Interviewer: The target is a nuclear transport factor 2 family protein: MYSLILLTIVDNEQCHEHKKRNPTQHIVNINIQSMNEISLNSENYIKIENVIRRYLDILYKGDIDLIEKVFLKEATVNSVTDGKIISIDMVGFRERIATRSSPESSGEKRDDKIIMIDISSPTTAMARVECMILKNHYTDYLSLIKVNEKWGIISKVFHMNPET

The starting design is a 71-residue minibinder: MSNKDKKLLIIKLIMPDGSSQSVGFYPTDKQIEMATQMVKDFVKEHPMNFENFRKLIQLIFEAIEEDDKNQ

This is the structural model for those sequences.
């Protein structure tokens, strides 16, 4: 009986397809997909990435109109500051975004990245995201759920690293 | 580095009974090569079960994070 590790690369450009198959105990198979050839296994990753990219647009551009498209209304944003729990709902989050200068308007270079997406079930996922916002480094853990075939953020937990 | 240089990499373990787990990363092409080699090396040294798969995923995440710091 074989275990299979499948590496799938989702690429917007045509790529050389590489398959390596070994009849031993463990088989590593490399699969390269174009956006036109997306399998069902890749579809939820693409959808979640799109939600996260819009989330990052909220942060960088200060685009409050995207909040309702990205976050569930029940979502919360949580962190620890000076040993105290800070928890805000979507009204508070909207106010924070609306009342600060956006990184874009301040001329700050955009610096964000999606580190990892972990899908645990057809309806539940998390993502680890890093970004620079107003010269501070943030690590975000985003929890996502799928409701009515649409992925949305239900929880943001984050840590701000000191300036360097 | 622009986001154009990064691609979605999905790593999936499928067990003989059809059960599976997967994790997605957003590495550069160089990091994909690194992750691929790490997978090949890891499967030589470890039984493939979900516990070891999660250890492998953590190692790959840490390697990508370290590589990003050096760029």
């Amino acid at each position: 009986m074989y275990s299979l590790i499948l590496l799938t690369i989702v690429d917007n450009e045509q790529c050389h397809e590489h398959k390596k198959r070994n009849p031993t105990q463990h088989i590593v198979n490399i699969n390269i997909q174009s956006m036109n050839e997306i399998s069902l296994n890749s579809e939820n990753y693409i959808k979640i990435e799109n939600v996260i990219r819009r989330y990052l647009d909220i942060l960088y551009k200060g685009d409050i109109d995207l909040i309702e498209k990205v976050f569930l209304k029940e979502a919360t944003v949580n962190s620890v500051t000076d040993g105290k729990i800070i928890s805000i709902d979507m009204v508070g989050f909207r106010e924070r975004i609306a009342t600060r200068s956006s990184p874009e308007s301040s001329g700050e270079k955009r610096d964000d990245k999606i580190i990892m997406i972990d899908i645990s079930s057809p309806t539940t996922a998390m993502a680890r995201v890093e970004c620079m916002i107003l010269k501070n480094h943030y690590t975000d853990y985003l929890s996502l759920i799928k409701v009515n075939e649409k992925w949305g953020i239900i929880s943001k937990v984050f840590h701000m690293n000191p300036e360097t | 580095m622009s986001n154009k240089d990064k691609k979605l990499l999905i790593i999936k373990l499928i067990m003989p009974d059809g059960s599976s787990q997967s994790v997605g990363f957003y590495p550069t092409d160089k990091q994909i090569e690194m992750a691929t080699q790490m997978v090949k090396d890891f499967v030589k040294e470890h039984p493939m079960n979900f516990e070891n798969f999660r250890k492998l995923i953590q190692l790959i995440f840490e390697a990508i994070e370290e590589d990003d710091k050096n760029q």

What does the site look like?

Designer: It includes two largely hydrophobic target strands, L4 to V10 and D112 to S120, and helical residues such as N41, Y45 and E49. All structures and binding changes here are computed predictions, not measurements.

Interviewer: The first round is I32P, in the binder's first helix. What does I32 touch?

Designer: The starting design has no reliable placement, so its contacts are unknown. The variant ranks worse and is also unplaced. Proline may disrupt the helix. Only a better-ranked variant replaces the incumbent, our best design so far.

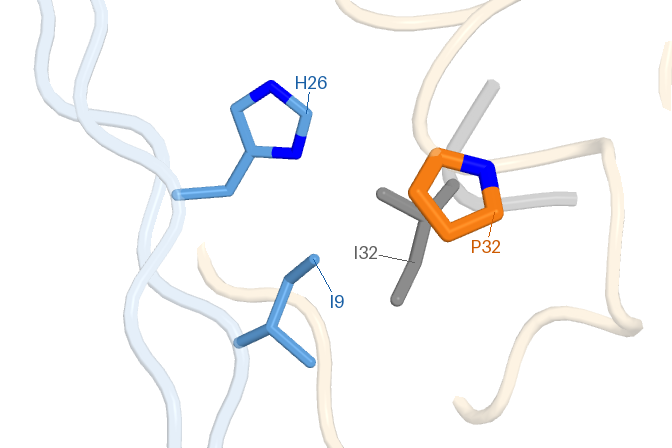
I32P near target I9 and H26, with the old side chain gray, the new one orange and target residues blue. Dashes in these pictures mark polar contacts in a single prediction; a bond that most other predictions lack is treated as absent in the text.

Interviewer: What about N3W+K4Q+K12E, in the opening loop and first strand?

Designer: Again there are no earlier contacts to compare. It ranks better and becomes the incumbent. Binder E12 pairs its backbone with target L6 and hydrogen-bonds to N41, while W3 and Q4 find no consistent partner. Strand pairing may help, but no substitution is isolated.

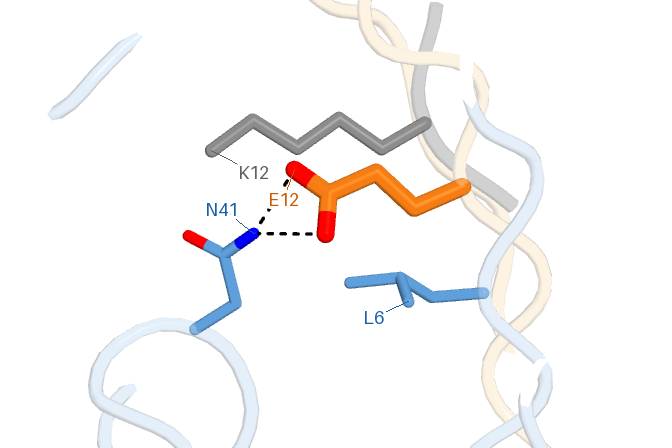
K12E beside target L6 and N41.

Interviewer: And L8I+I32V+T36V?

Designer: Binder L8 lies against target V10, their backbones hydrogen-bonded. In the first helix, I32 meets target I9 and T36 grazes target L7 and I32. The variant ranks worse, with no dependable placement. Reshaped hydrophobic contacts could be responsible.

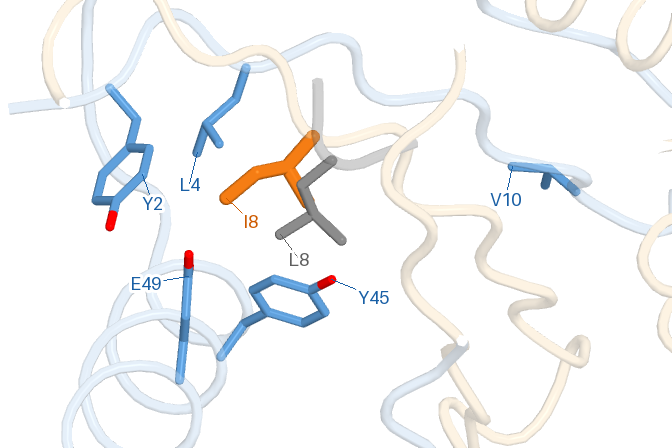
L8I with target V10, Y45 and E49.

Interviewer: What happens with M15E, in the first strand?

Designer: M15 only brushes target S3 and H26. The variant is predicted to bind far more tightly and is carried forward. E15 hydrogen-bonds to target S3, although binder K40 loses target I30. A polar side chain probably suits that serine better.

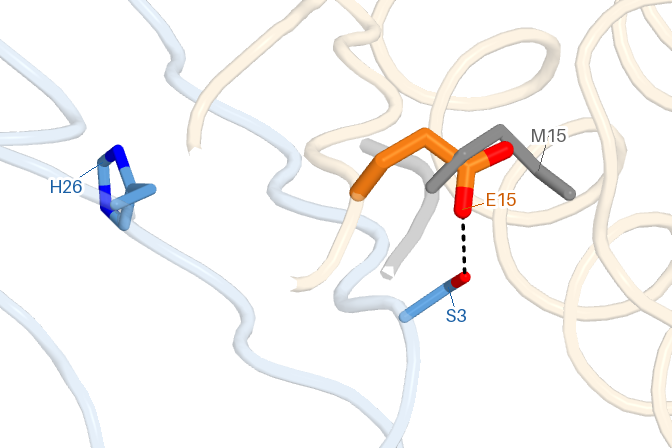
M15E beside target S3 and H26.

Interviewer: How does V43I fare?

Designer: V43, in the first helix, just reaches target I5. The substitution ranks worse. Isoleucine makes the same marginal contact, so the contacts don't explain the result.

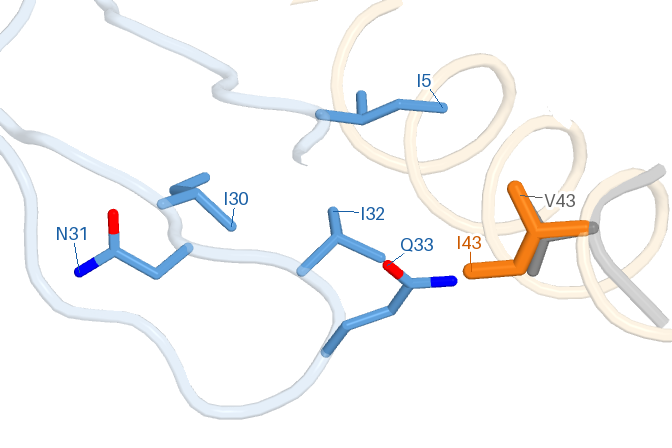
V43I near target I5, I30 and N31.

Interviewer: What about D5H+G24K+F25Q?

Designer: Loop residue D5 has no regular partner. In the second strand, G24 pairs its backbone with target I117, and F25 rests on target M116. This ranks far worse and cannot be placed reliably. Crowding at 24 or lost hydrophobic contact at 25 might contribute.

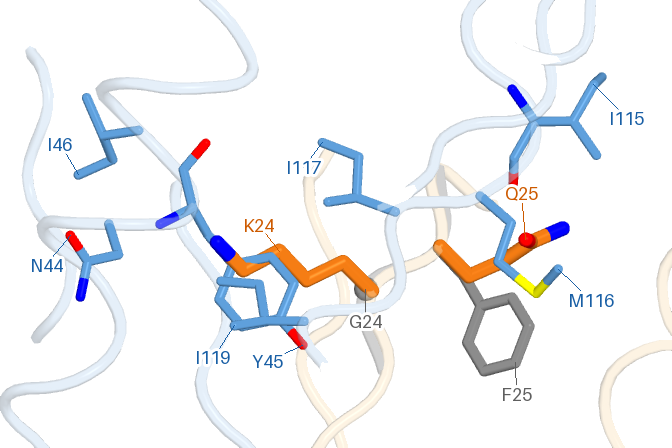
G24K+F25Q laid onto the earlier pose, near target Y45, M116 and I117.

Interviewer: And L8W+L9D+E15L, all in the first strand?

Designer: L8 contacts target V10 and Y45, L9 meets target L7, and E15 bonds to target S3. Predicted binding is far weaker, and the pose becomes uncertain. Added bulk, a charge beside leucine and removal of a hydrogen-bonding group are all plausible causes.

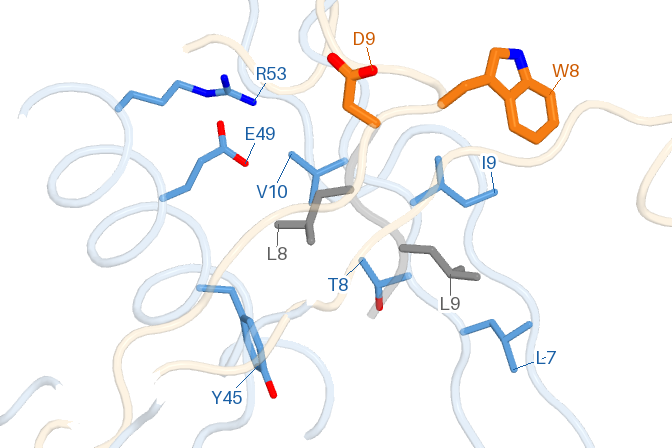
L8W+L9D laid onto the earlier pose, near target L7, V10 and Y45.

Interviewer: What does G24L do alone?

Designer: It replaces the glycine paired with target I117. The design ranks far worse, with no trustworthy pose. There is probably little room for a side chain where the strands meet, which also fits the variant containing G24K.

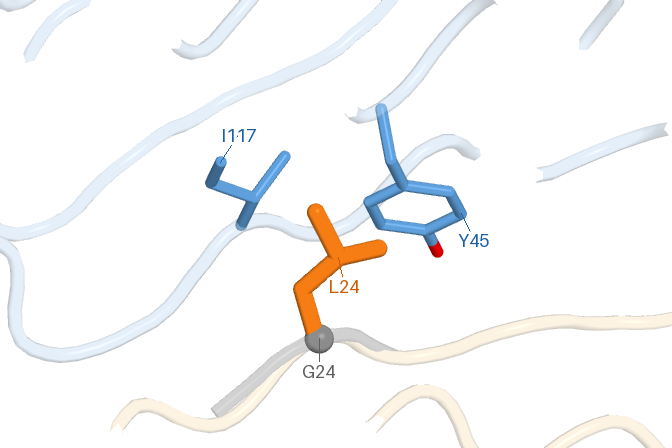
G24L laid onto the earlier pose, beside target Y45 and I117.

Interviewer: How about F61K, in the second helix?

Designer: F61 sits against target I115. The variant ranks far better and becomes the incumbent. K61 lies along target M116, despite the nearby positive charge of target R128. Binder W3 now contacts target E49 and L56 and hydrogen-bonds to D112. Meanwhile, binder V23 loses target M116, Y26 loses I117, and E65 loses its salt bridge to R128. The gain may come from a shift that seats the tryptophan.

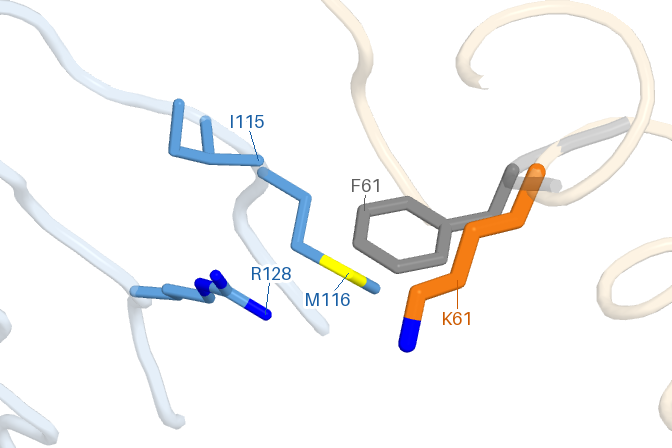
F61K with target I115, M116 and R128.

Interviewer: What comes of Y26F?

Designer: Y26, in the loop after the second strand, touches target E49 and I114 and hydrogen-bonds to E49. The variant is predicted to bind far more weakly. F26 keeps both neighbors and adds target I117, but the hydrogen bond is gone, and binder W3 leaves target E49, R53 and L56. A new salt bridge from binder K7 to target D11 doesn't compensate. The hydroxyl probably holds this region in position.

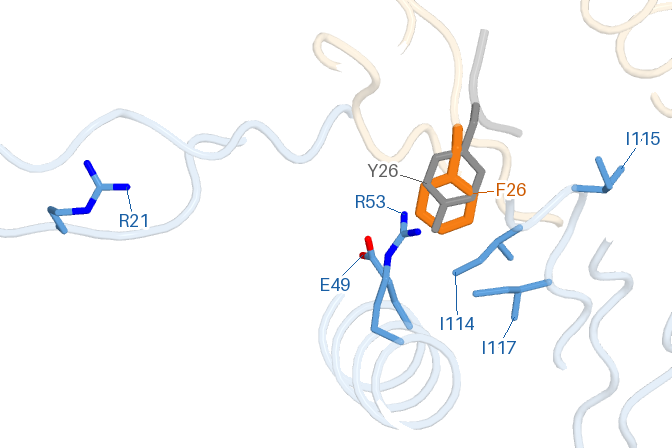
Y26F among target E49, I114 and I117.

Interviewer: And V23K+V43W+M48I?

Designer: Second-strand V23 contacts target D118, with a backbone hydrogen bond to Y45. V43 skims target I5 and I30. Loop residue M48 meets target I5, with a backbone hydrogen bond to S3. The combination ranks far worse and has no settled pose. Tryptophan may be too bulky, but the effects can't be separated.

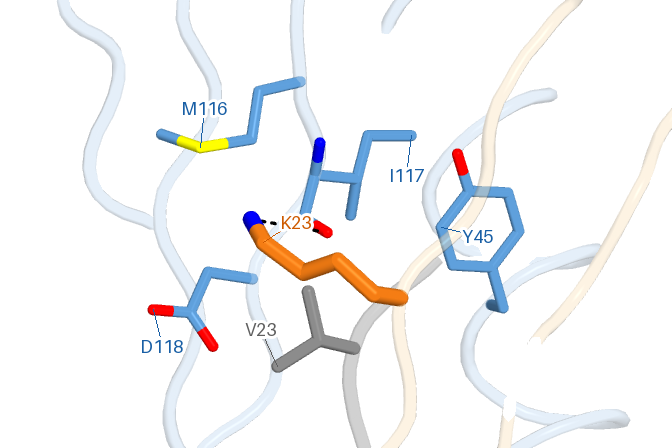
V23K near target Y45 and D118.

Interviewer: What about L8K?

Designer: L8 nestles against target V10 and Y45. The substitution ranks far worse. Lysine keeps the backbone pairing and contact with V10 and gains a salt bridge to target E49, but loses Y45. Binder W3 also loses target E49 and L56. Leucine's hydrophobic shape seems to matter more than the added charge pair.

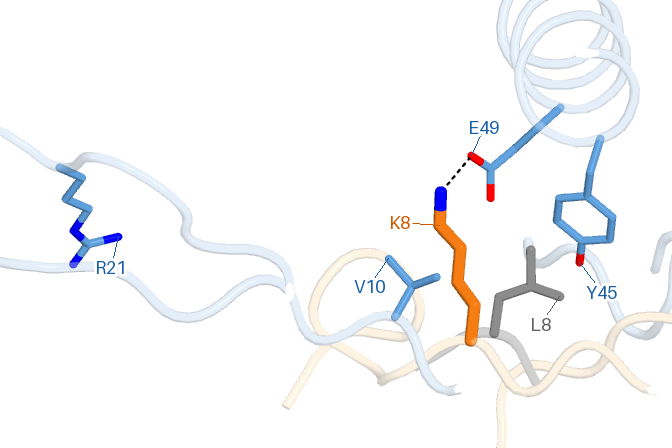
L8K with target V10, Y45 and E49.

Interviewer: How does L13V+V43A+R54E compare?

Designer: First-strand L13 rests on target I5, V43 lightly touches target I5 and I30, and second-helix R54 forms a salt bridge with target D118. Modelled binding is far weaker. V13 only grazes target S3 and L4, A43 grazes N31, and E54 has no lasting partner. Smaller side chains and charge reversal could both contribute.

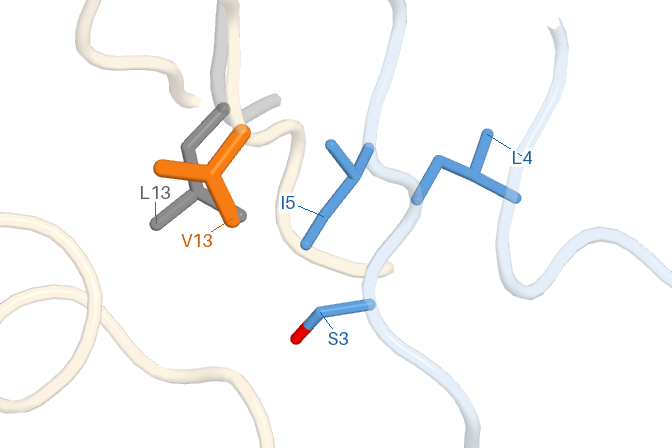
L13V beside target S3, L4 and I5.

Interviewer: And L8Q+I11E+F25L?

Designer: L8 touches target V10 and Y45, first-strand I11 touches target L7, and F25 touches target M116. This ranks far worse, leaving the placement unresolved. Polar side chains likely suit the hydrophobic target strand poorly, though losing the aromatic ring may also matter.

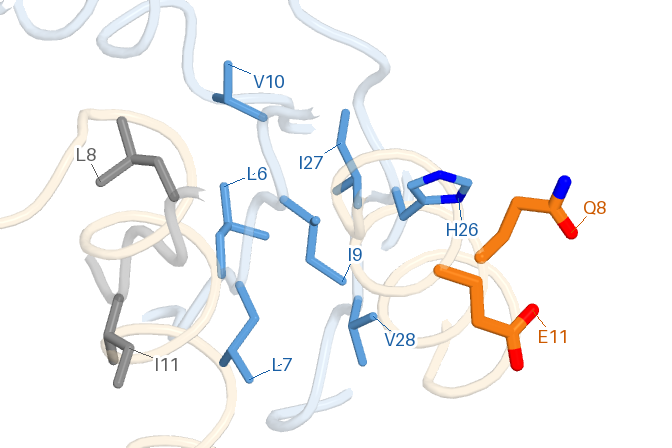
L8Q+I11E laid onto the earlier pose, near target L7, I9 and V10.

Interviewer: What happens with L9E+F25K+R54E?

Designer: Those residues meet target L7, M116 and D118, respectively. The variant is predicted to bind far more weakly, with no reliable pose. It puts charges at hydrophobic contacts and an acid opposite aspartate, any of which might be costly.

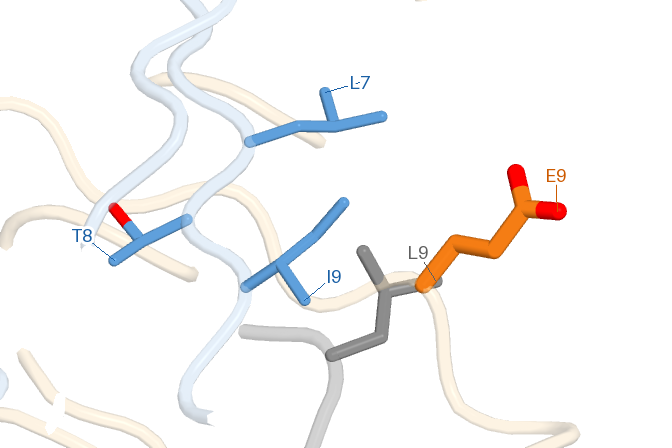
L9E laid onto the earlier pose, beside target L7, T8 and I9.

Interviewer: How about V39N, in the first helix?

Designer: V39 sits among target I5, L7 and I30. The substitution ranks far worse. Asparagine retains only L7, while binder W3 loses target L56 and D112, and binder I10 loses target T8. An amide probably fits this hydrophobic cluster badly.

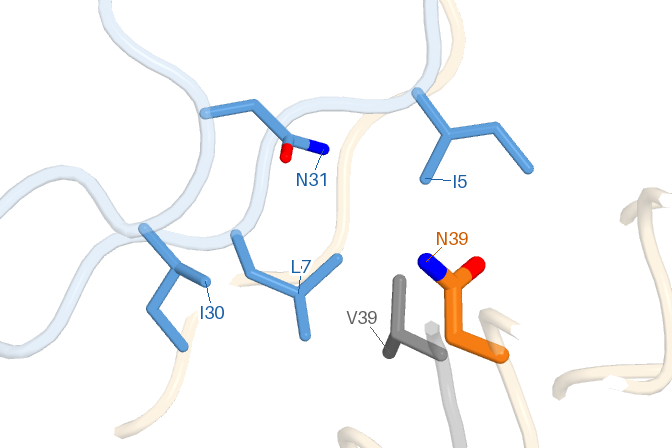
V39N among target I5, L7 and I30.

Interviewer: And K61R?

Designer: K61 contacts target M116, close to R128. Arginine ranks far worse. It scarcely reaches M116, binder L8 loses target Y45, and binder V23 trades target D118 for M116. Positive charge alone is apparently insufficient. Lysine's slender chain may fit better than either arginine's broad tip or phenylalanine's ring.

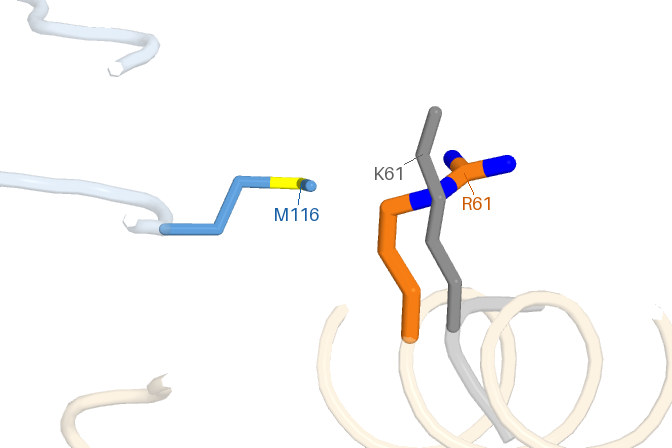
K61R beside target M116.

Interviewer: What does I10R do?

Designer: First-strand I10 pairs its backbone with target T8 and lies against T8, S42 and Y45. Predicted binding is far weaker, and no clear pose emerges. A long, charged side chain probably cannot fit that space.

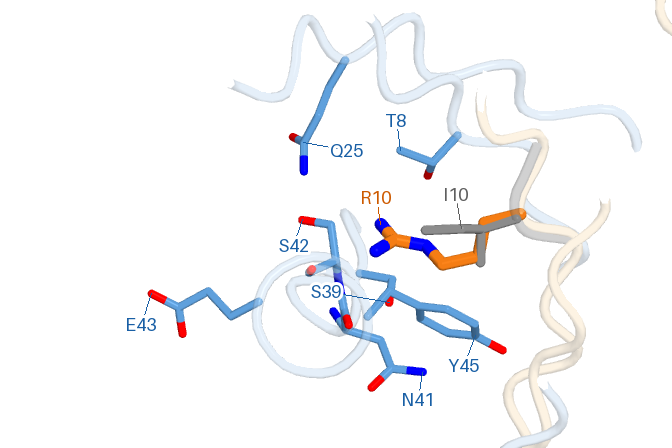
I10R laid onto the earlier pose, near target T8, S42 and Y45.

Interviewer: Which design is best overall?

Designer: The one carrying N3W+K4Q+K12E+M15E+F61K, which ranks far better than the start and has a confidently predicted interface: MSWQDKKLLIIELIEPDGSSQSVGFYPTDKQIEMATQMVKDFVKEHPMNFENFRKLIQLIKEAIEEDDKNQ

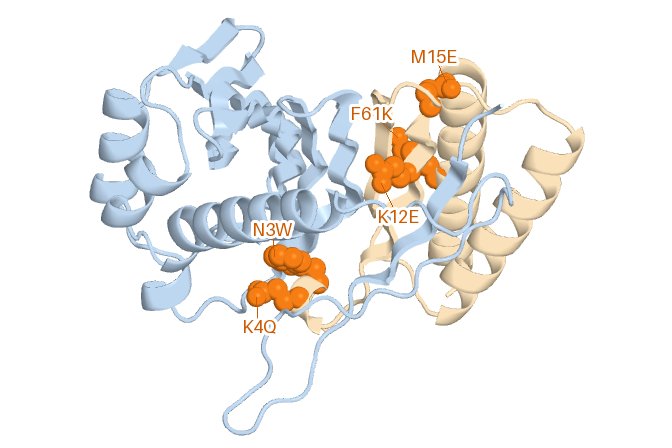
The final complex, with the target pale blue, the binder pale orange and side chains that differ from the start as orange spheres.

Interviewer: So what does this target want from a binder?

Designer: The predictions favor backbone pairing along both target strands: binder positions 8, 10, 12 and 14 with target V10, T8, L6 and L4, and positions 22 and 24 with target I119 and I117. Single substitutions support hydrophobic L8, I10 and V39 in the binder, glycine at 24, hydrogen-bonding E15 and Y26, and lysine at 61. Binder W3, L9, I11, E12, L13, F25 and R54 also line the interface, but are changed only in combinations, so their individual value is less certain.

The predictions disfavor polar or charged groups at the hydrophobic contacts of positions 8, 10 and 39, bulk at 24, and even the conservative Y26F and K61R. Several poorer variants gain salt bridges while loosening W3, so preserving the existing fit appears more useful than adding charge pairs.